Side-chain swaps in a nanobody directed at a DUF2767 family protein

The target was a DUF2767 family protein from Rouxiella badensis: MNNNKGNIHYGEACQIIGEIALSFAMNGVESNKTMIAERLRDELKFMKHQKSNSKQTMLLAIQLLEEAKENESIF

The starting binder was a nanobody, numbered sequentially along its chain: QVQLVESGGGLVQPGRSLRLSCAASGYNPLFFRMAWYRQAPGKQRELVASILSKRFRDYADSVKGRFTISRDNGKNTVYLQMNSLKPEDTAVYYCNVPQNNYWGQGTQVTVSS

In silico complex, binder last:
Amino acid sequence: MNNNKGNIHYGEACQIIGEIALSFAMNGVESNKTMIAERLRDELKFMKHQKSNSKQTMLLAIQLLEEAKENESIF
Amino acid sequence: QVQLVESGGGLVQPGRSLRLSCAASGYNPLFFRMAWYRQAPGKQRELVASILSKRFRDYADSVKGRFTISRDNGKNTVYLQMNSLKPEDTAVYYCNVPQNNYWGQGTQVTVSS
Repeated sequence: MNNNKGNIHYGEACQIIGEIALSFAMNGVESNKTMIAERLRDELKFMKHQKSNSKQTMLLAIQLLEEAKENESIF
Repeated sequence: QVQLVESGGGLVQPGRSLRLSCAASGYNPLFFRMAWYRQAPGKQRELVASILSKRFRDYADSVKGRFTISRDNGKNTVYLQMNSLKPEDTAVYYCNVPQNNYWGQGTQVTVSS
């Protein structure tokens, strides 16, 4: 079992997931875990050309979304 | 259509401060990151600072500790607070939405005695 909740970036990862989901919602776009993960990958592409302390947070956020099981939805 | 309008540039003495603003309008869904770039005469445009949220800000090494990027969630506006300005900070400063490659017109900052 992966203990992602013990990761020092866990709280920040949850926060960025929430910010992206809210952005979709505020623009009238229904989103899902795949769309949110793809948006995070776009941020990682930007970071490849820049120094950034947020890379591990974005990677953890993607990991959390892609490890989520559909039949265990938090909705 | 997205419009980005920079303001706040000017001529200042070394050691002084300026605050740049970038007001965005007409922005379409999925915008998150906004950035400040600068271009000095004869040099390539370089990233100065970017912001995704209050918790996710990035700075060029040359400006860390002197410049602060922030945003006003209610006004769709991003700021660059520039303290302890040096002659090498002289440039045209542009705001940008990297995801969509939208750019403002730029504002001149000149740091000179």

All complexes were modeled, so the structures and binding outcomes are predictions rather than measurements.

The first candidate made one change to the binder, R55H in CDR2. The starting design, which served as the reference, had no reliable placement on the target, so R55 had no known partners. The predicted outcome for binding was essentially no change. Trading a long, positive side chain for a mostly neutral ring left the placement just as uncertain.

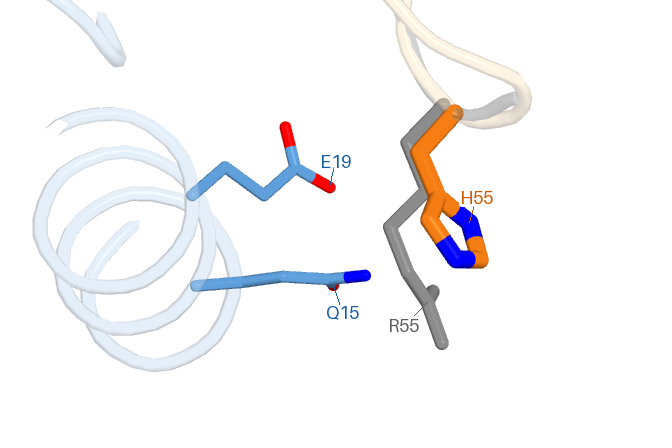
R55H beside target Q15 and E19, with the old side chain in gray, the new one in orange and target residues in blue. The close-ups each come from a single predicted structure, whose polar contacts are dashed; a bond that most other predictions lack is treated as absent in the text.

The next candidate carried N100K in CDR3, where the asparagine likewise had no assignable contacts. The binder bearing this swap was predicted to stick to the target about as well as the reference. The added positive charge did not settle it into a defined position.

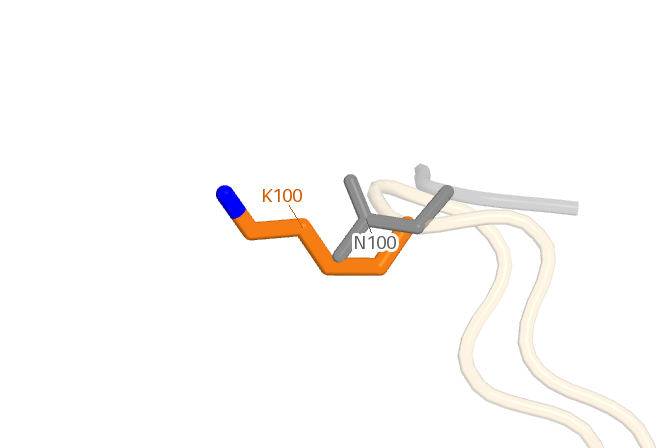
N100K, with no target residue near enough to be drawn.

In CDR1, F32Q replaced an aromatic ring, also without known partners, with a polar amide. Predicted binding after the swap was on par with that of the reference. The complex remained too uncertain to show what either side chain contributed.

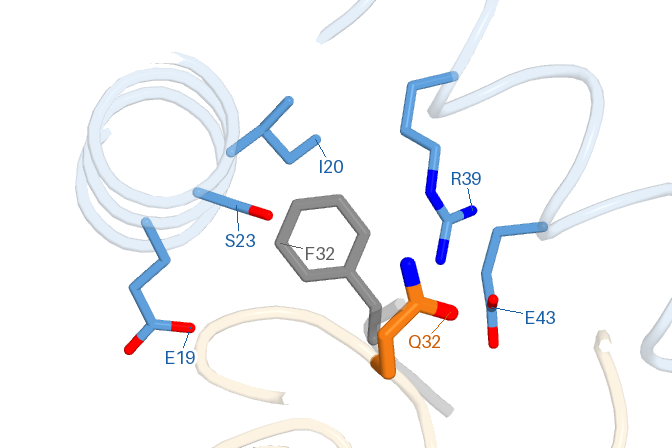
F32Q with target E19, I20, S23, R39 and E43.

A candidate combining S50N, L52M and F56S was built from the same reference, in which none of these CDR2 residues had established contacts. It was predicted to be the weaker binder and was discarded. Removing the ring at position 56 or enlarging residue 50 might have been costly, but with simultaneous swaps and still no dependable model, the cause could not be assigned.

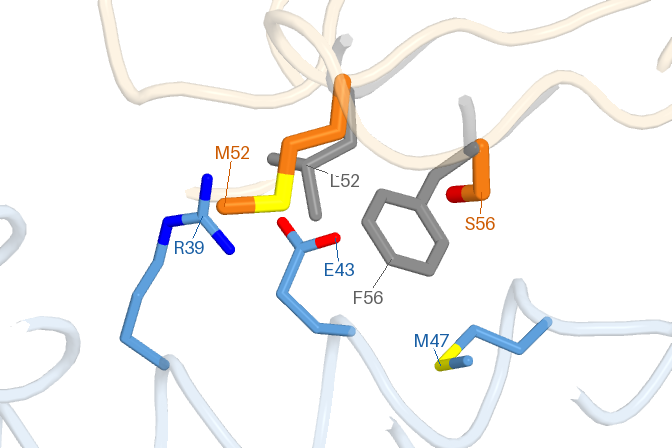
L52M and F56S with target R39, E43 and M47, the old binder superimposed on the new pose.

P29Y exchanged a conformationally restricted CDR1 proline, with no known target partner, for tyrosine. Against the reference, predicted binding was roughly equivalent. The tyrosine made no lasting contact with the target, and the starting design remained the reference.

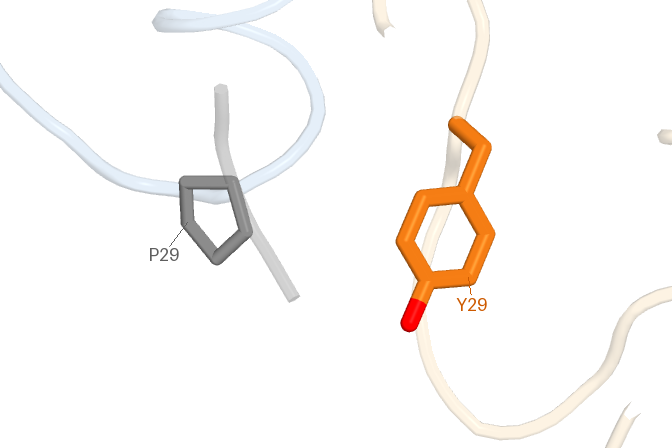
P29Y, with the old binder superimposed on the new pose and no target residue close enough to show.

The next candidate joined P29L and L30I in CDR1 to F56Y in CDR2, all at positions whose contacts were still undefined. With these swaps, interaction with the target was predicted to be favored, and the candidate became the reference. Binder I30 lay against target S23 and M26 and made a backbone hydrogen bond to S23. Binder Y56 rested on target I16 and S54, while L29 had no steady partner. Nonpolar packing by both loops may have helped seat the binder, although no single swap could be credited.

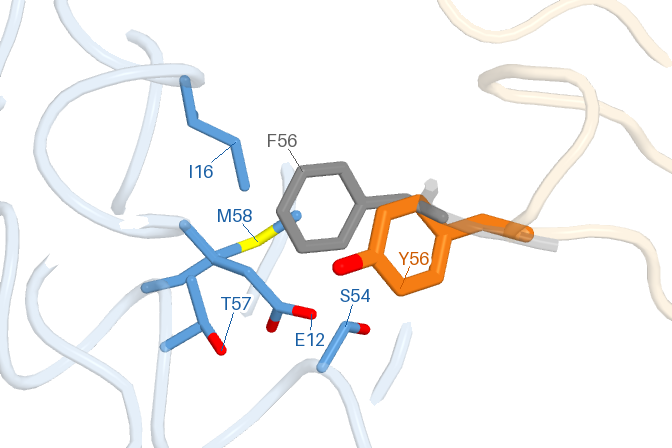
F56Y with target E12, I16, S54, T57 and M58.

The binder was then changed by S50T, adding a methyl group to a CDR2 serine that lay against target F46. The predicted outcome was a large decline in binding. The binder no longer had a reliable placement. A tight space beside the target's ring could explain this, and would fit the earlier decline in the candidate containing the larger N50.

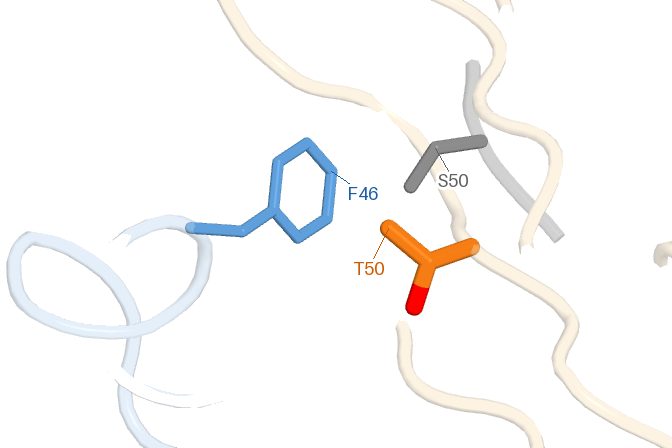
S50T beside target F46.

Q99N shortened a CDR3 side chain that hydrogen-bonded to target R39. The binder bearing it was expected to hold the target about as well as the reference. N99 only grazed target R39 and D42, while the binder's framework residue L47 gained contact with target Q50. The hydrogen bond was apparently dispensable or compensated, and the reference kept its glutamine.

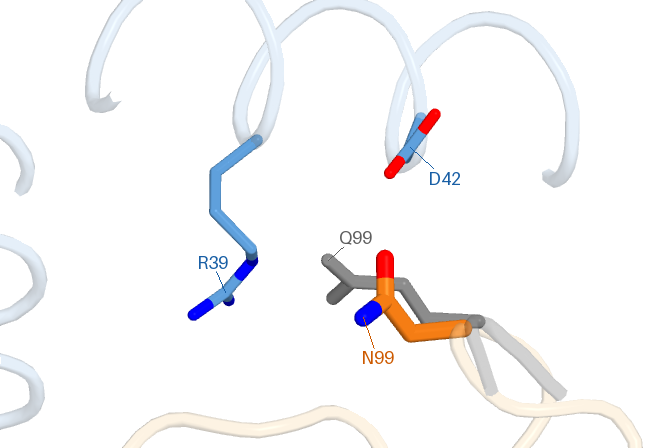
Q99N with target R39 and D42.

Another candidate combined F32W and R33Y in CDR1 with L52H in CDR2. In the reference, binder F32 brushed target S23 and R39, and L52 lay against target E43. Binder R33 packed against target E43 and F46 and formed a salt bridge with E43. Predicted binding after the swaps was on par with that of the reference, which was retained.

On the target, the new W32 met F24 and R39, Y33 met R39, E43 and F46, and H52 met E43, F46 and M47. The salt bridge was gone, as was the contact of binder F31 with target S23. Broader packing by the rings may have offset these losses.

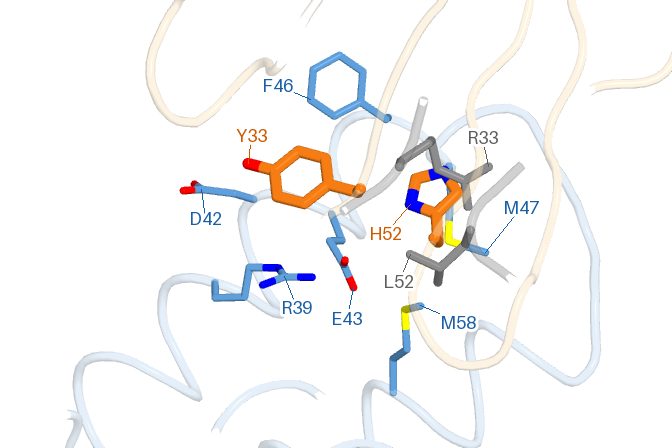
R33Y and L52H with target R39, D42, E43, F46, M47 and M58.

The R33K candidate was built from the reference, substituting another positive residue for the arginine that paired with target E43 and lay against F46. It was predicted to be a much weaker binder, and its position on the target became uncertain. Charge alone was evidently insufficient. Arginine ends in a flat group that can both pack and donate hydrogen bonds. Tyrosine, tolerated alongside other swaps, also has a flat face, so lysine's lack of one may have mattered.

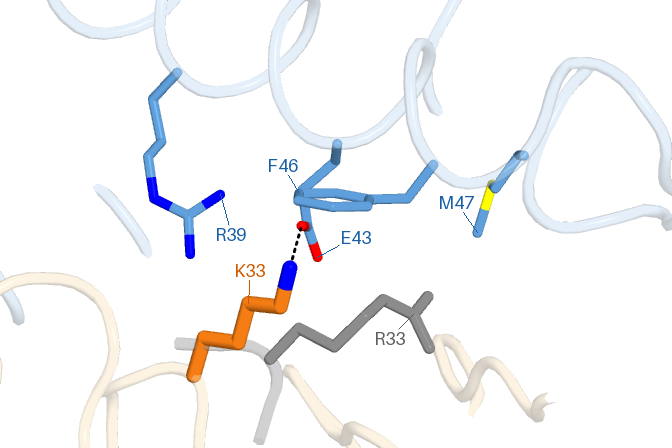
R33K with target R39, E43, F46 and M47.

N28S shortened a CDR1 residue that made a backbone hydrogen bond to target N27. Compared with the reference, predicted binding was weaker, and no reliable placement remained. Serine retains the same backbone groups, so the bond alone did not explain the result. The asparagine side chain may have helped hold the loop in shape.

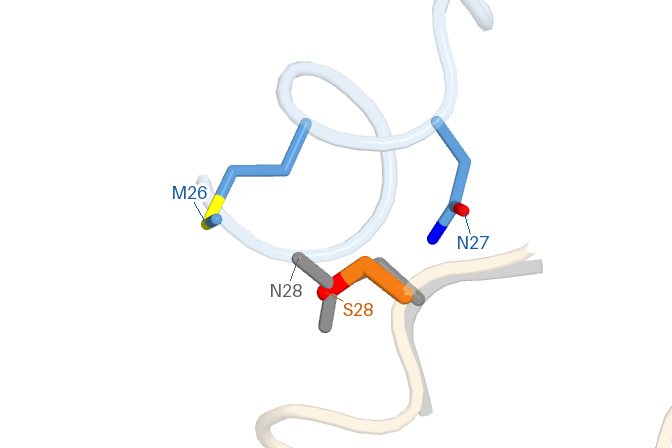
N28S with target M26 and N27.

R57I put a branched, nonpolar residue in place of a CDR2 arginine that had no consistent contact with the target. In this candidate, the interaction was predicted to be favored, and the swap entered the reference. I57 had no consistent contact either, so the gain had no direct explanation. Isoleucine's preference for an extended backbone might have steadied the segment next to binder Y56.

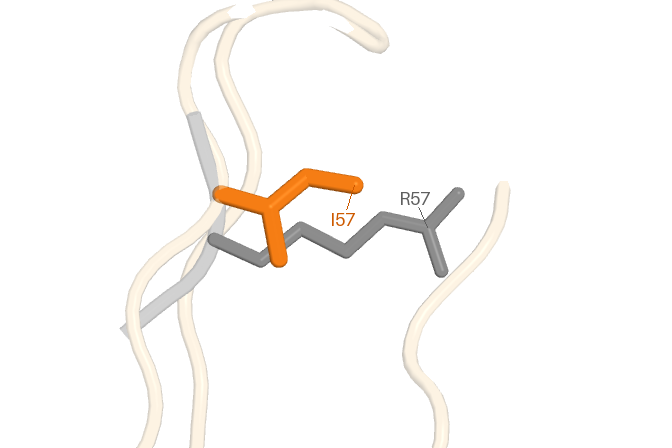
R57I, with no target residue within drawing range.

The next change to the binder was F32T, removing a CDR1 ring that now rested on target R39. The predicted outcome was no appreciable change, and the swap was not kept. T32 hydrogen-bonded to target S23, while binder F31 lost its packing on S23 and its backbone hydrogen bond to target R39. In CDR2, Y56 gained contact with target M47, D58 met target H49, and I57 made a backbone hydrogen bond to target Q50. Gains and losses seemed to balance.

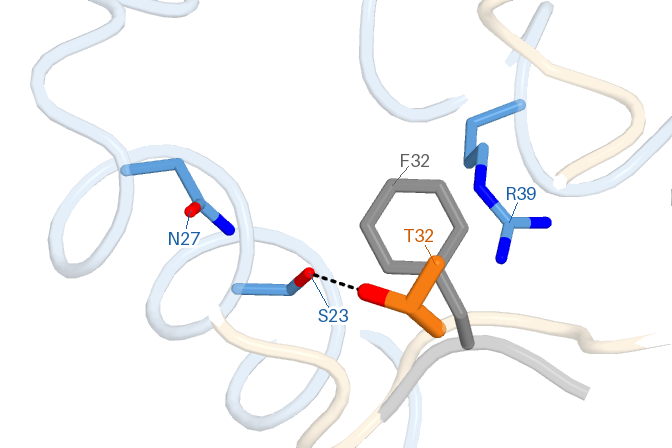
F32T with target S23, N27 and R39.

Q99N was tried again in the updated reference, where the glutamine both hydrogen-bonded to target R39 and packed against it. The binder bearing the swap was predicted to stick about as well as the reference. N99 made only glancing contact with target R39, D42 and E43, again suggesting that the longer side chain's reach counted for little. Q99 stayed.

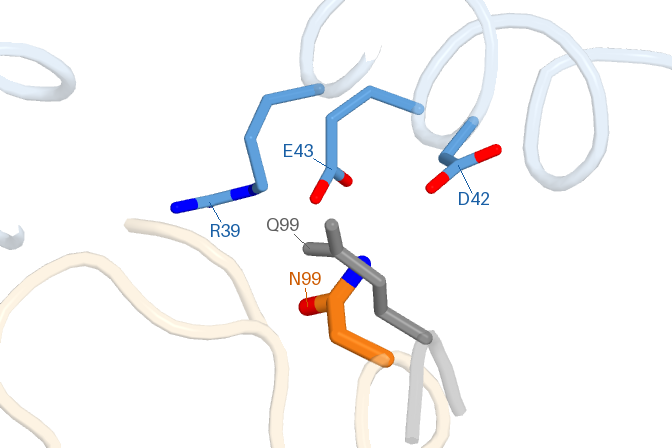
Q99N with target R39, D42 and E43.

I30F introduced a ring at a CDR1 position where isoleucine touched target M26 and made a backbone hydrogen bond to target S23. Predicted binding after the swap was better than that of the reference, which this candidate replaced. F30 no longer showed the hydrogen bond but spread across target L22, S23 and M26. Binder N28 gained contact with M26, and binder F31 moved from target S23 to I16 and I20. The ring probably covered more of the helix's nonpolar surface while positioning its neighbor on another hydrophobic patch.

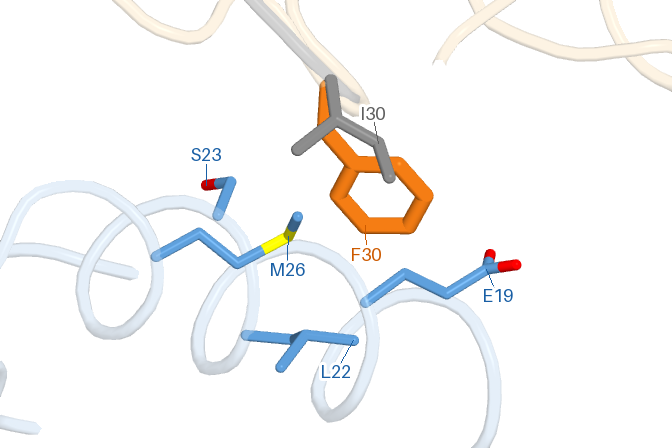
I30F with target E19, L22, S23 and M26.

The F30A candidate was built from this new reference, leaving only a methyl group where the ring had covered target L22, S23 and M26. It was predicted to be the weaker binder. A30 reached only M26. Binder F31 left target I16 and I20 for L22 and M26, and binder R33 lost its packing against target E43. The neighboring ring appeared to fill the vacancy at the expense of its own site.

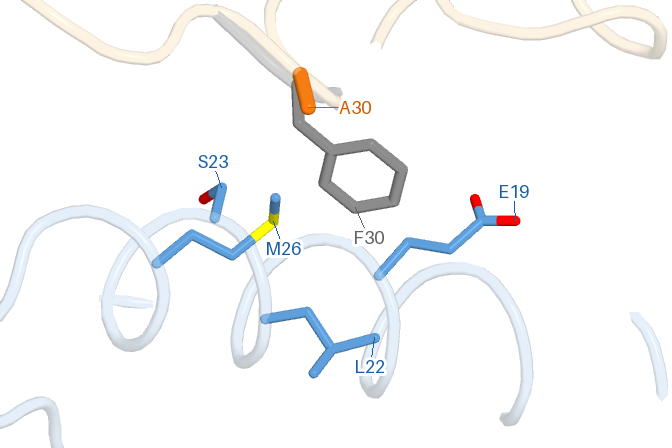
F30A with target E19, L22, S23 and M26.

M34V replaced a flexible methionine at the end of CDR1, which had no steady target contact, with a shorter, branched residue. Against the reference, predicted binding was stronger, and the swap was carried forward. V34 also lacked a steady partner, so contacts did not account for the gain. This position usually faces the nanobody core, and valine may have supported the loop from within.

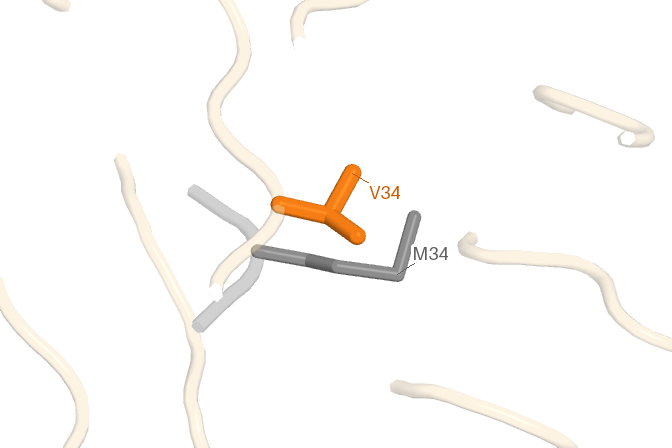
M34V, with no target residue near enough to appear.

F30V placed a compact, branched side chain where phenylalanine lay across target L22, S23 and M26. With this swap, interaction was predicted to be strongly disfavored. V30 touched only M26, and binder F31 again abandoned target I16 and I20 for L22. Binder Y56 also lost target I16, although Q99 gained a hydrogen bond to target R39. As with alanine, the shorter side chain seemed unable to keep its neighbor in place. Size alone did not explain why valine's decline was the steeper.

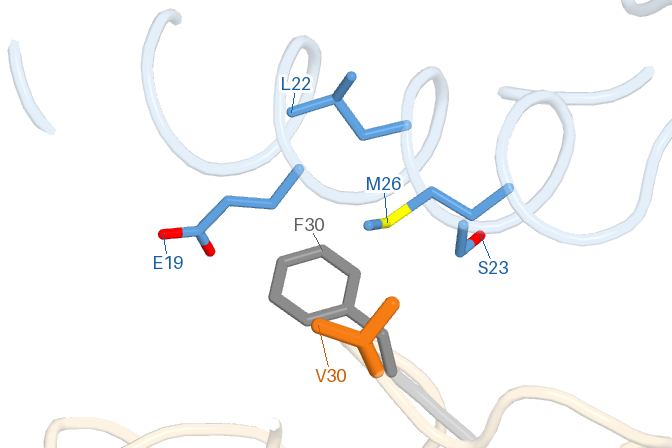
F30V with target E19, L22, S23 and M26.

The best design was the M34V candidate, which differed from the start by P29L, L30F, M34V, F56Y and R57I. It was predicted to bind far better than the starting nanobody, with moderate confidence in the modeled interface.

Its sequence was: QVQLVESGGGLVQPGRSLRLSCAASGYNLFFFRVAWYRQAPGKQRELVASILSKRYIDYADSVKGRFTISRDNGKNTVYLQMNSLKPEDTAVYYCNVPQNNYWGQGTQVTVSS

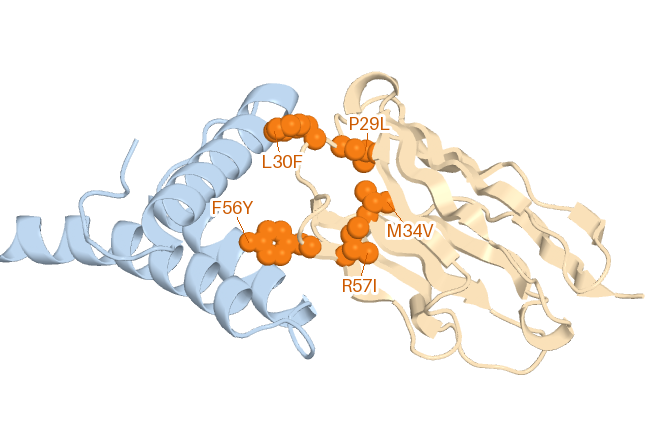
The whole final complex, with the target in pale blue, the binder in pale orange and the side chains that differ from the start as orange spheres.

Overall, the predictions favored aromatic residues laid across the target's helices. The clearest preference was for phenylalanine at binder position 30, covering target L22, S23 and M26, with F31 beside it on target I16, E19 and I20. Binder Y56 packed against target I16, M47, S54 and M58, though its contribution was never isolated. Binder R33 supplied both a salt bridge to target E43 and packing against F46, while N28 met target M26 and N27.

The modeled interface also included a salt bridge from binder R55 to target E12, and hydrogen bonds to target Q50 from D58 and the I57 backbone. The branched, nonpolar I57 and V34 were favored for reasons the contacts left unclear, whereas positions 32 and 99 tolerated the alternatives tried. The predictions argued against small side chains at binder position 30, lysine at 33, serine at 28 and added bulk at 50, even when a swap looked chemically conservative.